The target is a putative endonuclease from Algoriphagus.

Target sequence: MDEFVVYILFSPSTGKTYTGMTSDLITRFNFHNFKSTKGFTTRYRPWMVVFVEFFDSKKDALKREKELKSGKGRDWVKNYVLPNFH

Starting minibinder: EIEEEIEKEAKKKLKKGKIKNIQLEIEFETKKGEEETIKLVLLIPGGDDEEAIEYELRQIKRFLRFFRRLREELAKDEDILPNIKLSYKIEEVE

The two are predicted to dock like this:
């Protein structure tokens, strides 16, 4: 069973977003946040996962990732996603 | 398990077209005394036909599975205290 995830991270402290696609969200998230206790930094937390979408095919996931990285995608995140968070 | 409770509530509200997003939160302390929060959000685009509801329910189930795996990884981390707190919010439209 193949599972592909398109995701967006948001850092409230820096205002930065990151859009990615992975076939293993747990491993990707663990690598950034839990691979070792020395790798956790409180100054960039909380990293919020403000969007996830799951796909059965890599092709569809890559297409969606490309849409979200486009100008329309960034506008959508800024106007519809981020205002839901305080 | 908290995920089963969330899924049951989400199914009810989704059939009514009432969900804007689902927010999940994990609060924990490290052995160094640091308090940490992880927040996960699934946005529900909306749609009231059966195909849209079925799609969103699959997304919700996958989201809850990720949440469970993440909290289990935290619970077995030797540098994290066992006082992990879980909370959720299903934010409704209007």
């Amino acid at each position: 069973m193949d599972e592909f995830v398109v995701y967006i991270l948001f850092s409230p402290s820096t205002g930065k977003t990151y859009t990615g696609m992975t076939s293993d969200l747990i491993t990707r998230f663990n690598f950034h946040n839990f691979k070792s206790t020395k790798g956790f930094t409180t100054r960039y937390r909380p990293w919020m996962v403000v969007f996830v979408e799951f796909f059965d095919s890599k092709k569809d996931a890559l297409k969606r990732e490309k849409e979200l990285k486009s100008g329309k995608g960034r506008d959508w995140v800024k106007n519809y996603v981020l205002p839901n968070f305080h | 398990e908290i995920e089963e409770e969330i899924e049951k509530e989400a199914k009810k509200k989704l059939k009514k077209g009432k969900i804007k997003n689902i927010q999940l939160e994990i609060e924990f302390e490290t052995k160094k005394g640091e308090e940490e929060t992880i927040k996960l959000v699934l946005l529900i685009p909306g749609g009231d036909d059966e195909e849209a509801i079925e799609y969103e329910l699959r997304q919700i189930k996958r989201f809850l599975r990720f949440f469970r795996r993440l909290r289990e990884e935290l619970a077995k981390d030797e540098d994290i205290l066992p006082n992990i707190k879980l909370s959720y919010k299903i934010e409704e439209v209007e």

All structures here are computer models, so every effect on binding is a prediction rather than a measurement.

## Mutant 1

What happens when the binder takes E to N at position 34 and R to F at position 69?

Result: A predicted loss, so the starting sequence remains the working design. In the binder, E34 has no lasting target contact, while R69, in helix 2, rests against target I26. The mutant cannot be placed reliably on the target, leaving the cause unclear.

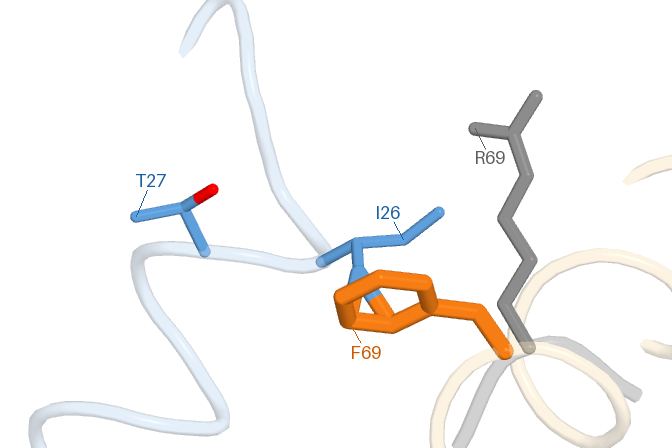
R to F at binder position 69 near target I26 and T27, with the old side chain gray, the new one orange and target residues blue. Only one of the repeated predictions is pictured each time, with dashes for its possible hydrogen bonds; only those that persist from model to model count as bonds in the text.

## Mutant 2

How does L to K at position 43, in binder strand 2, fare?

Result: It is predicted to weaken binding and is dropped. L43 lies against target F51 and V81, whereas K43 meets Y80 instead. A charged side chain probably suits this hydrophobic patch poorly.

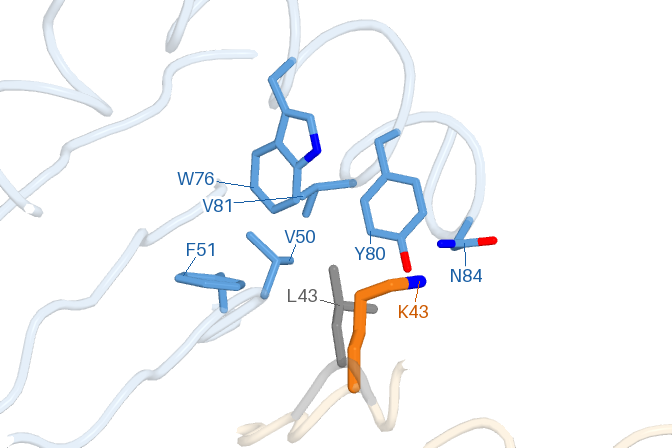
L to K at position 43, with target F51, Y80 and V81.

## Mutant 3

What about L to M at position 43 with R to L at position 69?

Result: The pair is predicted to be tolerated, with no clear gain, and is not kept. Binder M43 only grazes target V50, F51, Y80 and N84. L69 preserves the contact with target I26, suggesting that this contact needs no charge.

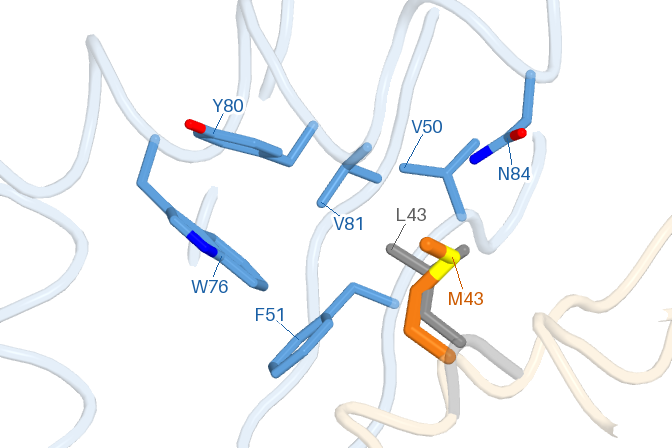
L to M at position 43, with target V50, F51, Y80 and N84.

## Mutant 4

What follows from K to E at position 20 and D to Y at position 79?

Result: Predicted affinity is lower, and neither is retained. K20, in binder strand 1, only brushes target N84, and the binder's loop residue D79 has no consistent partner. The mutant's placement is uncertain, and these sparse contacts do not explain the loss.

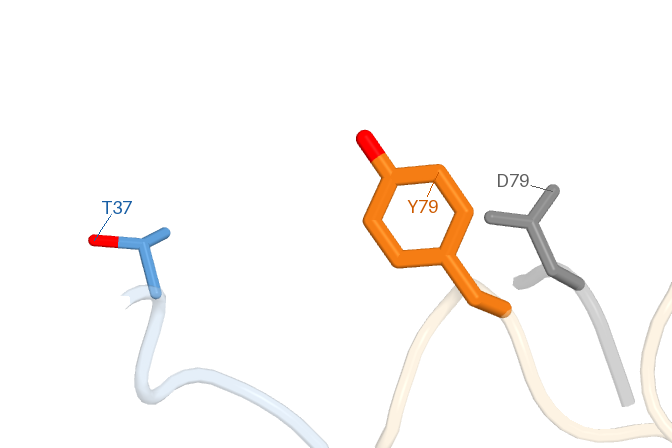
D to Y at position 79, with target T37.

## Mutant 5

How does binder helix 2 respond to Q to L at position 59 and F to W at position 66?

Result: The pair is predicted to be damaging and is set aside. Q59 hydrogen-bonds to the backbone of target F54, and F66 sits against target L25 and I26. Leucine cannot make that bond, and tryptophan may be too bulky, but no dependable model of the complex emerges to test either idea.

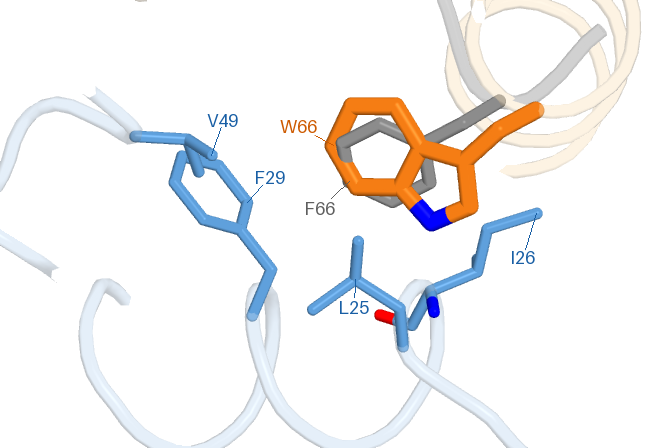
F to W at position 66, with target L25 and I26.

## Mutant 6

In binder strand 2, what do K to I at position 39 and V to G at position 41 do?

Result: They give a predicted gain and enter the working design. Both positions keep their backbone hydrogen bonds to target V49, and I39, like K39, contacts target M48. G41 gives up contact with target V50 and F85, and binder I38 leaves target F34, but binder Q23 now reaches F85 and L43 reaches N84. Removing the valine side chain may let the neighbors settle closer, though neither substitution is tested alone.

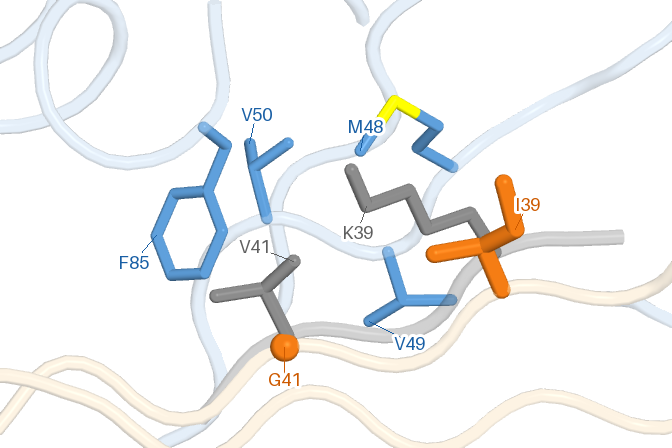
V to G at position 41 and K to I at position 39, with target M48, V49, V50 and F85.

## Mutant 7

What is the effect of Q to F at position 23, in binder strand 1?

Result: Predicted affinity falls, so Q23 stays. Both side chains contact target F85. Pairing aromatic rings can be favorable, but here it adds no new partner, and the contacts do not account for the decline.

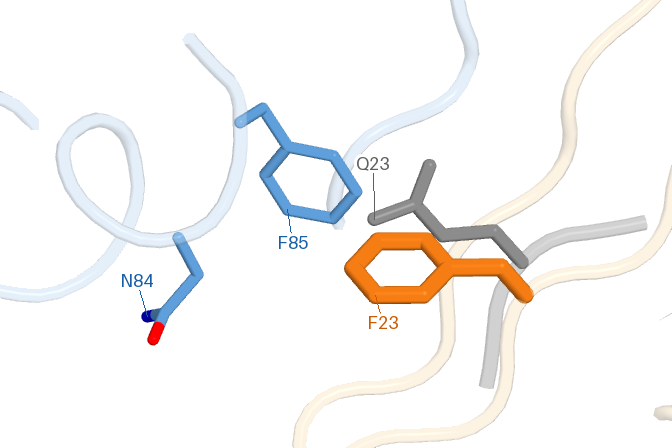
Q to F at position 23, with target N84 and F85.

## Mutant 8

What comes of L to I at position 40 with R to G at position 62?

Result: A large predicted loss rules the pair out. Binder I40 keeps leucine's contact with target V49. R62, in helix 2, forms salt bridges with target E3 and D56 and leans on F54, whereas G62 scarcely reaches F54. The missing bridges are the likely cause, and glycine may also loosen the helix. A new contact between binder E73 and target I26 does not compensate.

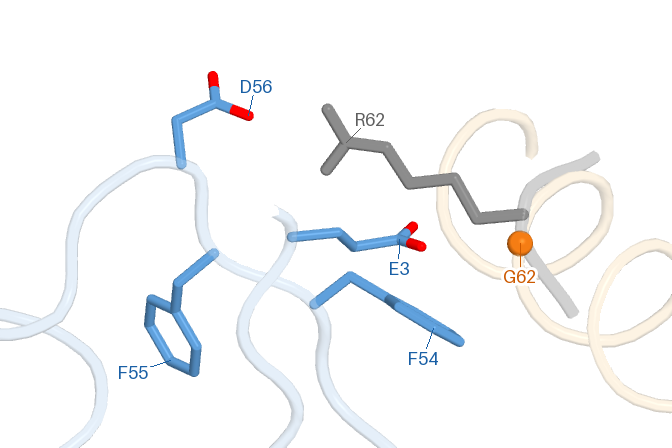
R to G at position 62, with target E3, F54 and D56.

## Mutant 9

How do Q to P at position 23 and R to V at position 62 fare?

Result: They are predicted to weaken binding greatly and are discarded. No trustworthy binding arrangement is found. Valine cannot form salt bridges with target E3 and D56, while proline may distort the binder strand that meets target F85. Either could contribute.

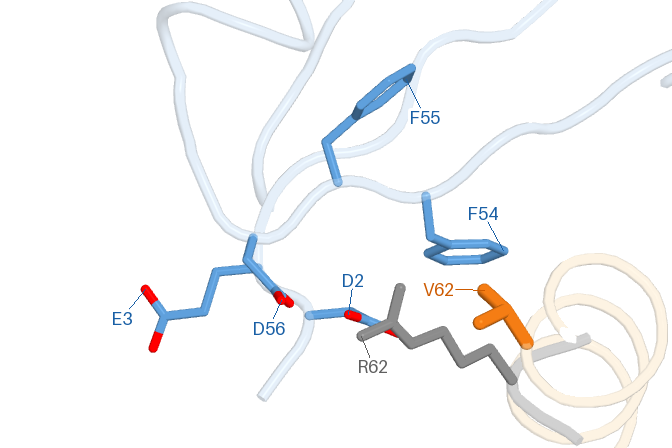
R to V at position 62, with target E3, F54 and D56.

## Mutant 10

What happens with K to D at position 16 and G to V at position 41?

Result: Predicted affinity is lower, and the working design stands. Position 16, in binder helix 1, stays off the interface. V41 regains target V50 and F85, but binder Q23 loses F85 and L43 loses N84, although contacts form elsewhere. This reversal supports the idea that a side chain at 41 displaces its neighbors, though D16 may also matter.

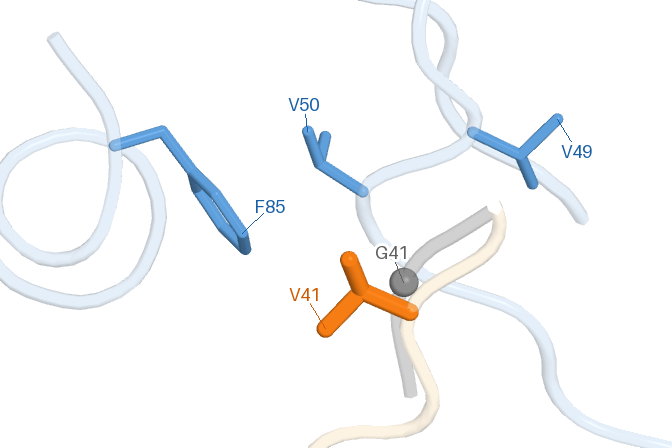
G to V at position 41, with target V49, V50 and F85.

## Mutant 11

What does L to Y at position 70, in binder helix 2, do?

Result: It is predicted to strengthen binding and joins the working design. L70 only skims target I26 and N30. Y70 nestles against I26, F29 and N30 and hydrogen-bonds to N30. A large ring with a polar tip appears well matched to this partly hydrophobic, partly polar surface.

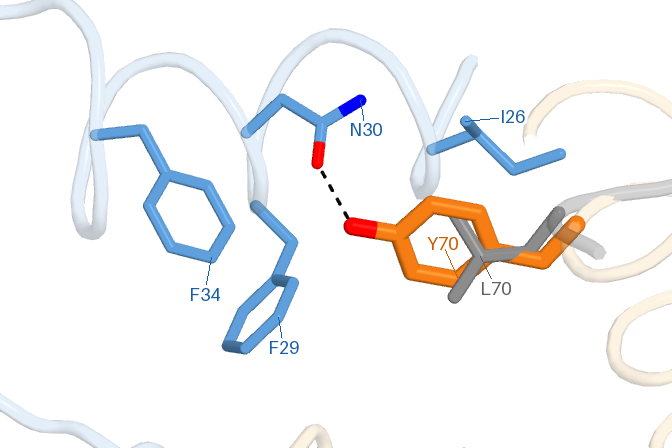
L to Y at position 70, with target I26, F29 and N30.

## Mutant 12

How about L to V at position 40 with F to Y at position 63?

Result: A predicted loss, and both are left behind. Binder V40 still meets target V49. Y63, in helix 2, keeps target V52 and adds F54, so the contacts offer no clear explanation. The hydroxyl may be poorly accommodated, or the shorter valine may fit less snugly.

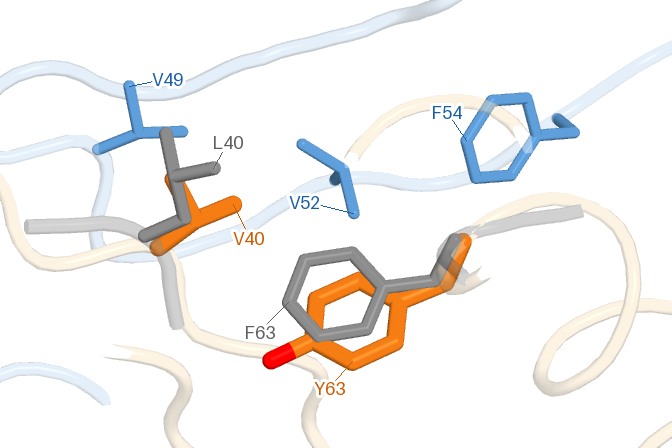
F to Y at position 63 and L to V at position 40, with target V49, V52 and F54.

## Mutant 13

What follows from F to L at position 63 and K to R at position 89?

Result: The pair is predicted to be severely damaging and is not adopted. Position 89, in binder strand 3, has no regular target contact either way. L63 loses target V52 and only grazes F54, and binder L43 loses target W76. Despite new contacts elsewhere, leucine seems too small to replace the ring.

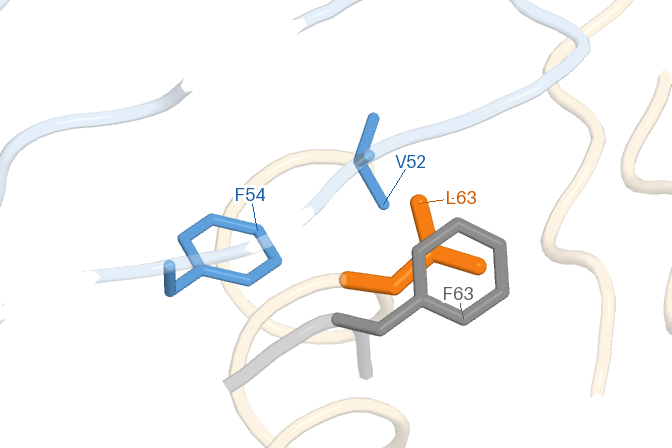
F to L at position 63, with target V52 and F54.

## Mutant 14

How does binder strand 2 take I to S at position 38 and G to W at position 41?

Result: Predicted affinity drops, so neither is kept. I38 contacts target F29 and F34, whereas S38 hardly reaches F29. W41 covers target V50 and F85, but its backbone bond to V49 shifts to binder L40, and binder K20, N21 and Q23 lose contacts with target N84 or F85. Both lost hydrophobic contact and crowding are plausible causes.

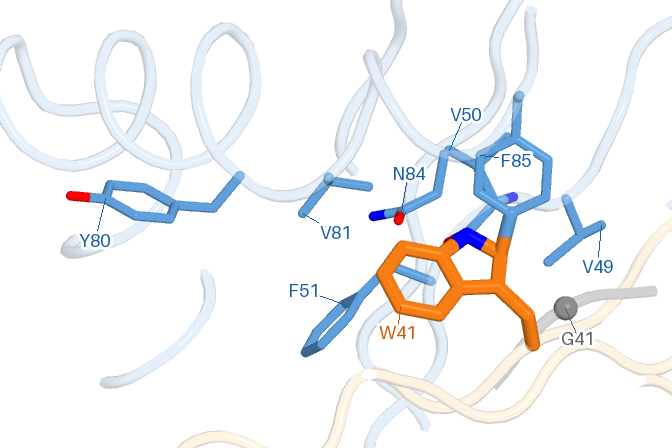
G to W at position 41, with target V49, V50, N84 and F85.

## Mutant 15

What is the effect of R to M at both positions 62 and 69?

Result: A large predicted loss leaves the working design unchanged. Binder M69 meets target I26 more fully than R69. M62 touches target E3 and F54 but forms no salt bridges, and binder contacts with target V81 and N84 also disappear. As with glycine and valine at 62, the missing charge is the likeliest explanation.

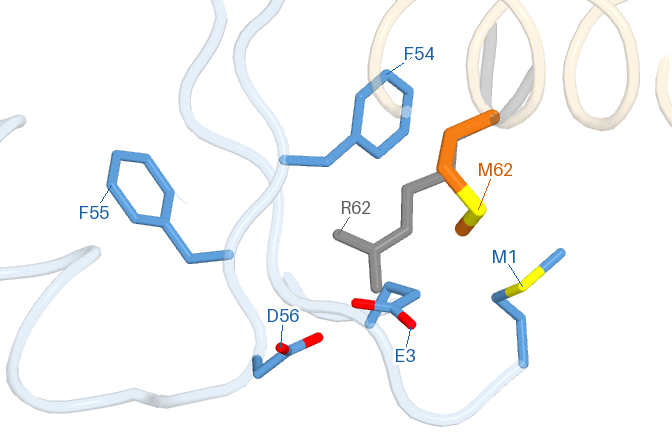
R to M at position 62, with target E3, F54 and D56.

## Mutant 16

What comes of I to L at position 19 with L to A at position 43?

Result: The pair is predicted to be advantageous and is carried forward. Binder loop position 19 stays off the interface. A43 keeps target V81 but gives up W76 and N84. Binder G41 gains a backbone hydrogen bond to target F51, and L42 meets target V52, while N21 trades its hydrogen bond to target N84 for simple contact. The smaller alanine may let the strands pair more closely, though its effect is not isolated.

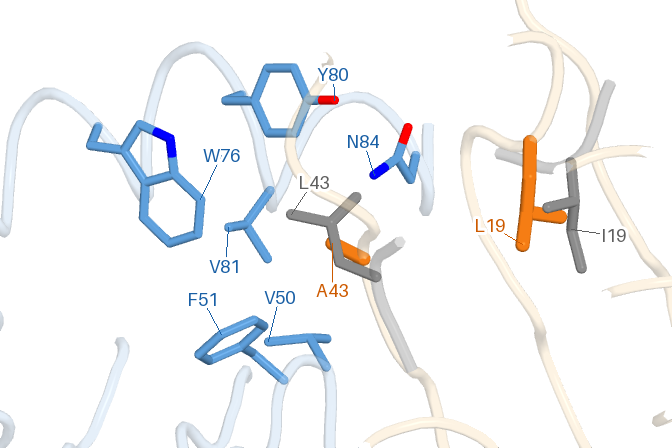
L to A at position 43 and I to L at position 19, with target F51, W76, V81 and N84.

## Mutant 17

What happens with I to K at position 39 and Y to L at position 70?

Result: Predicted affinity is far lower, so I39 and Y70 stay. Binder K39 retains the contacts with target M48 and V49. L70 loses target F29 and N30 and only brushes I26, and the bond from binder G41 to target F51 disappears. Given mutant 11, losing tyrosine probably explains much of the drop.

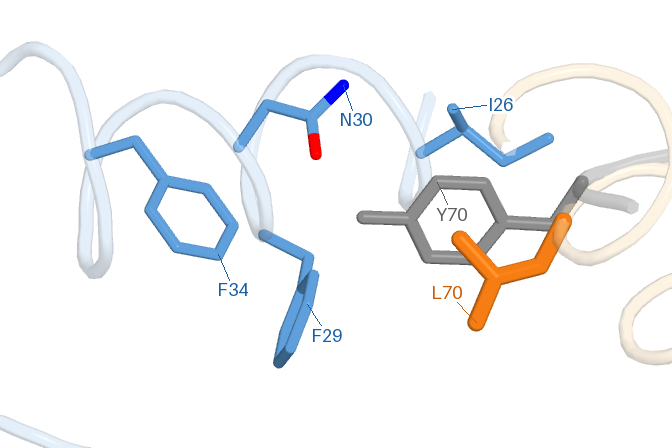
Y to L at position 70, with target I26, F29 and N30.

## Mutant 18

How do E to D at position 36 and F to L at position 66 fare?

Result: They bring a predicted gain and enter the working design. D36, in binder strand 2, still contacts target F34. L66 keeps target L25 and I26 and adds F54. Binder I39, A43 and F63 gain target F85, F51 and F54, respectively, while the G41 bond to F51 is among the contacts lost. Leucine may fit better between the target's helix and strand, but D36 could share the credit.

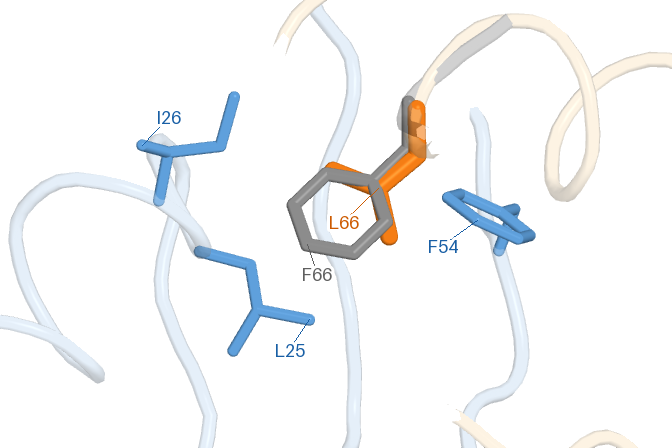
F to L at position 66, with target L25, I26 and F54.

## What the predictions favor

Mutant 18 is the best design overall, with a confidently modeled interface and much higher predicted affinity than the start.

Final sequence: EIEEEIEKEAKKKLKKGKLKNIQLEIEFETKKGEEDTIILGLAIPGGDDEEAIEYELRQIKRFLRLFRRYREELAKDEDILPNIKLSYKIEEVE

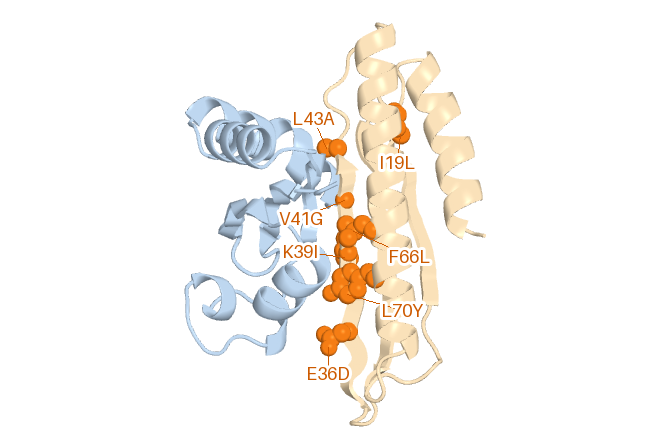
The final complex, with the target pale blue, the binder pale orange and side chains that differ from the start as orange spheres.

The predictions favor a binder strand that pairs with the target's backbone around V49 to V52. Along that strand, they favor hydrophobic residues at 38 to 40, facing target F29, M48 and V49, and small ones at 41 and 43, where glycine and alanine appear to allow a close approach.

On binder helix 2, they favor R62 for target E3 and D56, F63 for V52 and F54, L66 for L25, I26 and F54, and Y70 for I26, F29 and N30. Binder Y55, Q59 and R65 add polar contacts with target E53, the F54 backbone and E3.

The substitutions to avoid are those that remove the charge at 62 or the rings at 63 and 70, or that put bulk at 41, lysine at 43 or phenylalanine at 23. Only the preferences at 23 and 70 and the penalty for K43 rest on single substitutions, and the others are inferred from pairs.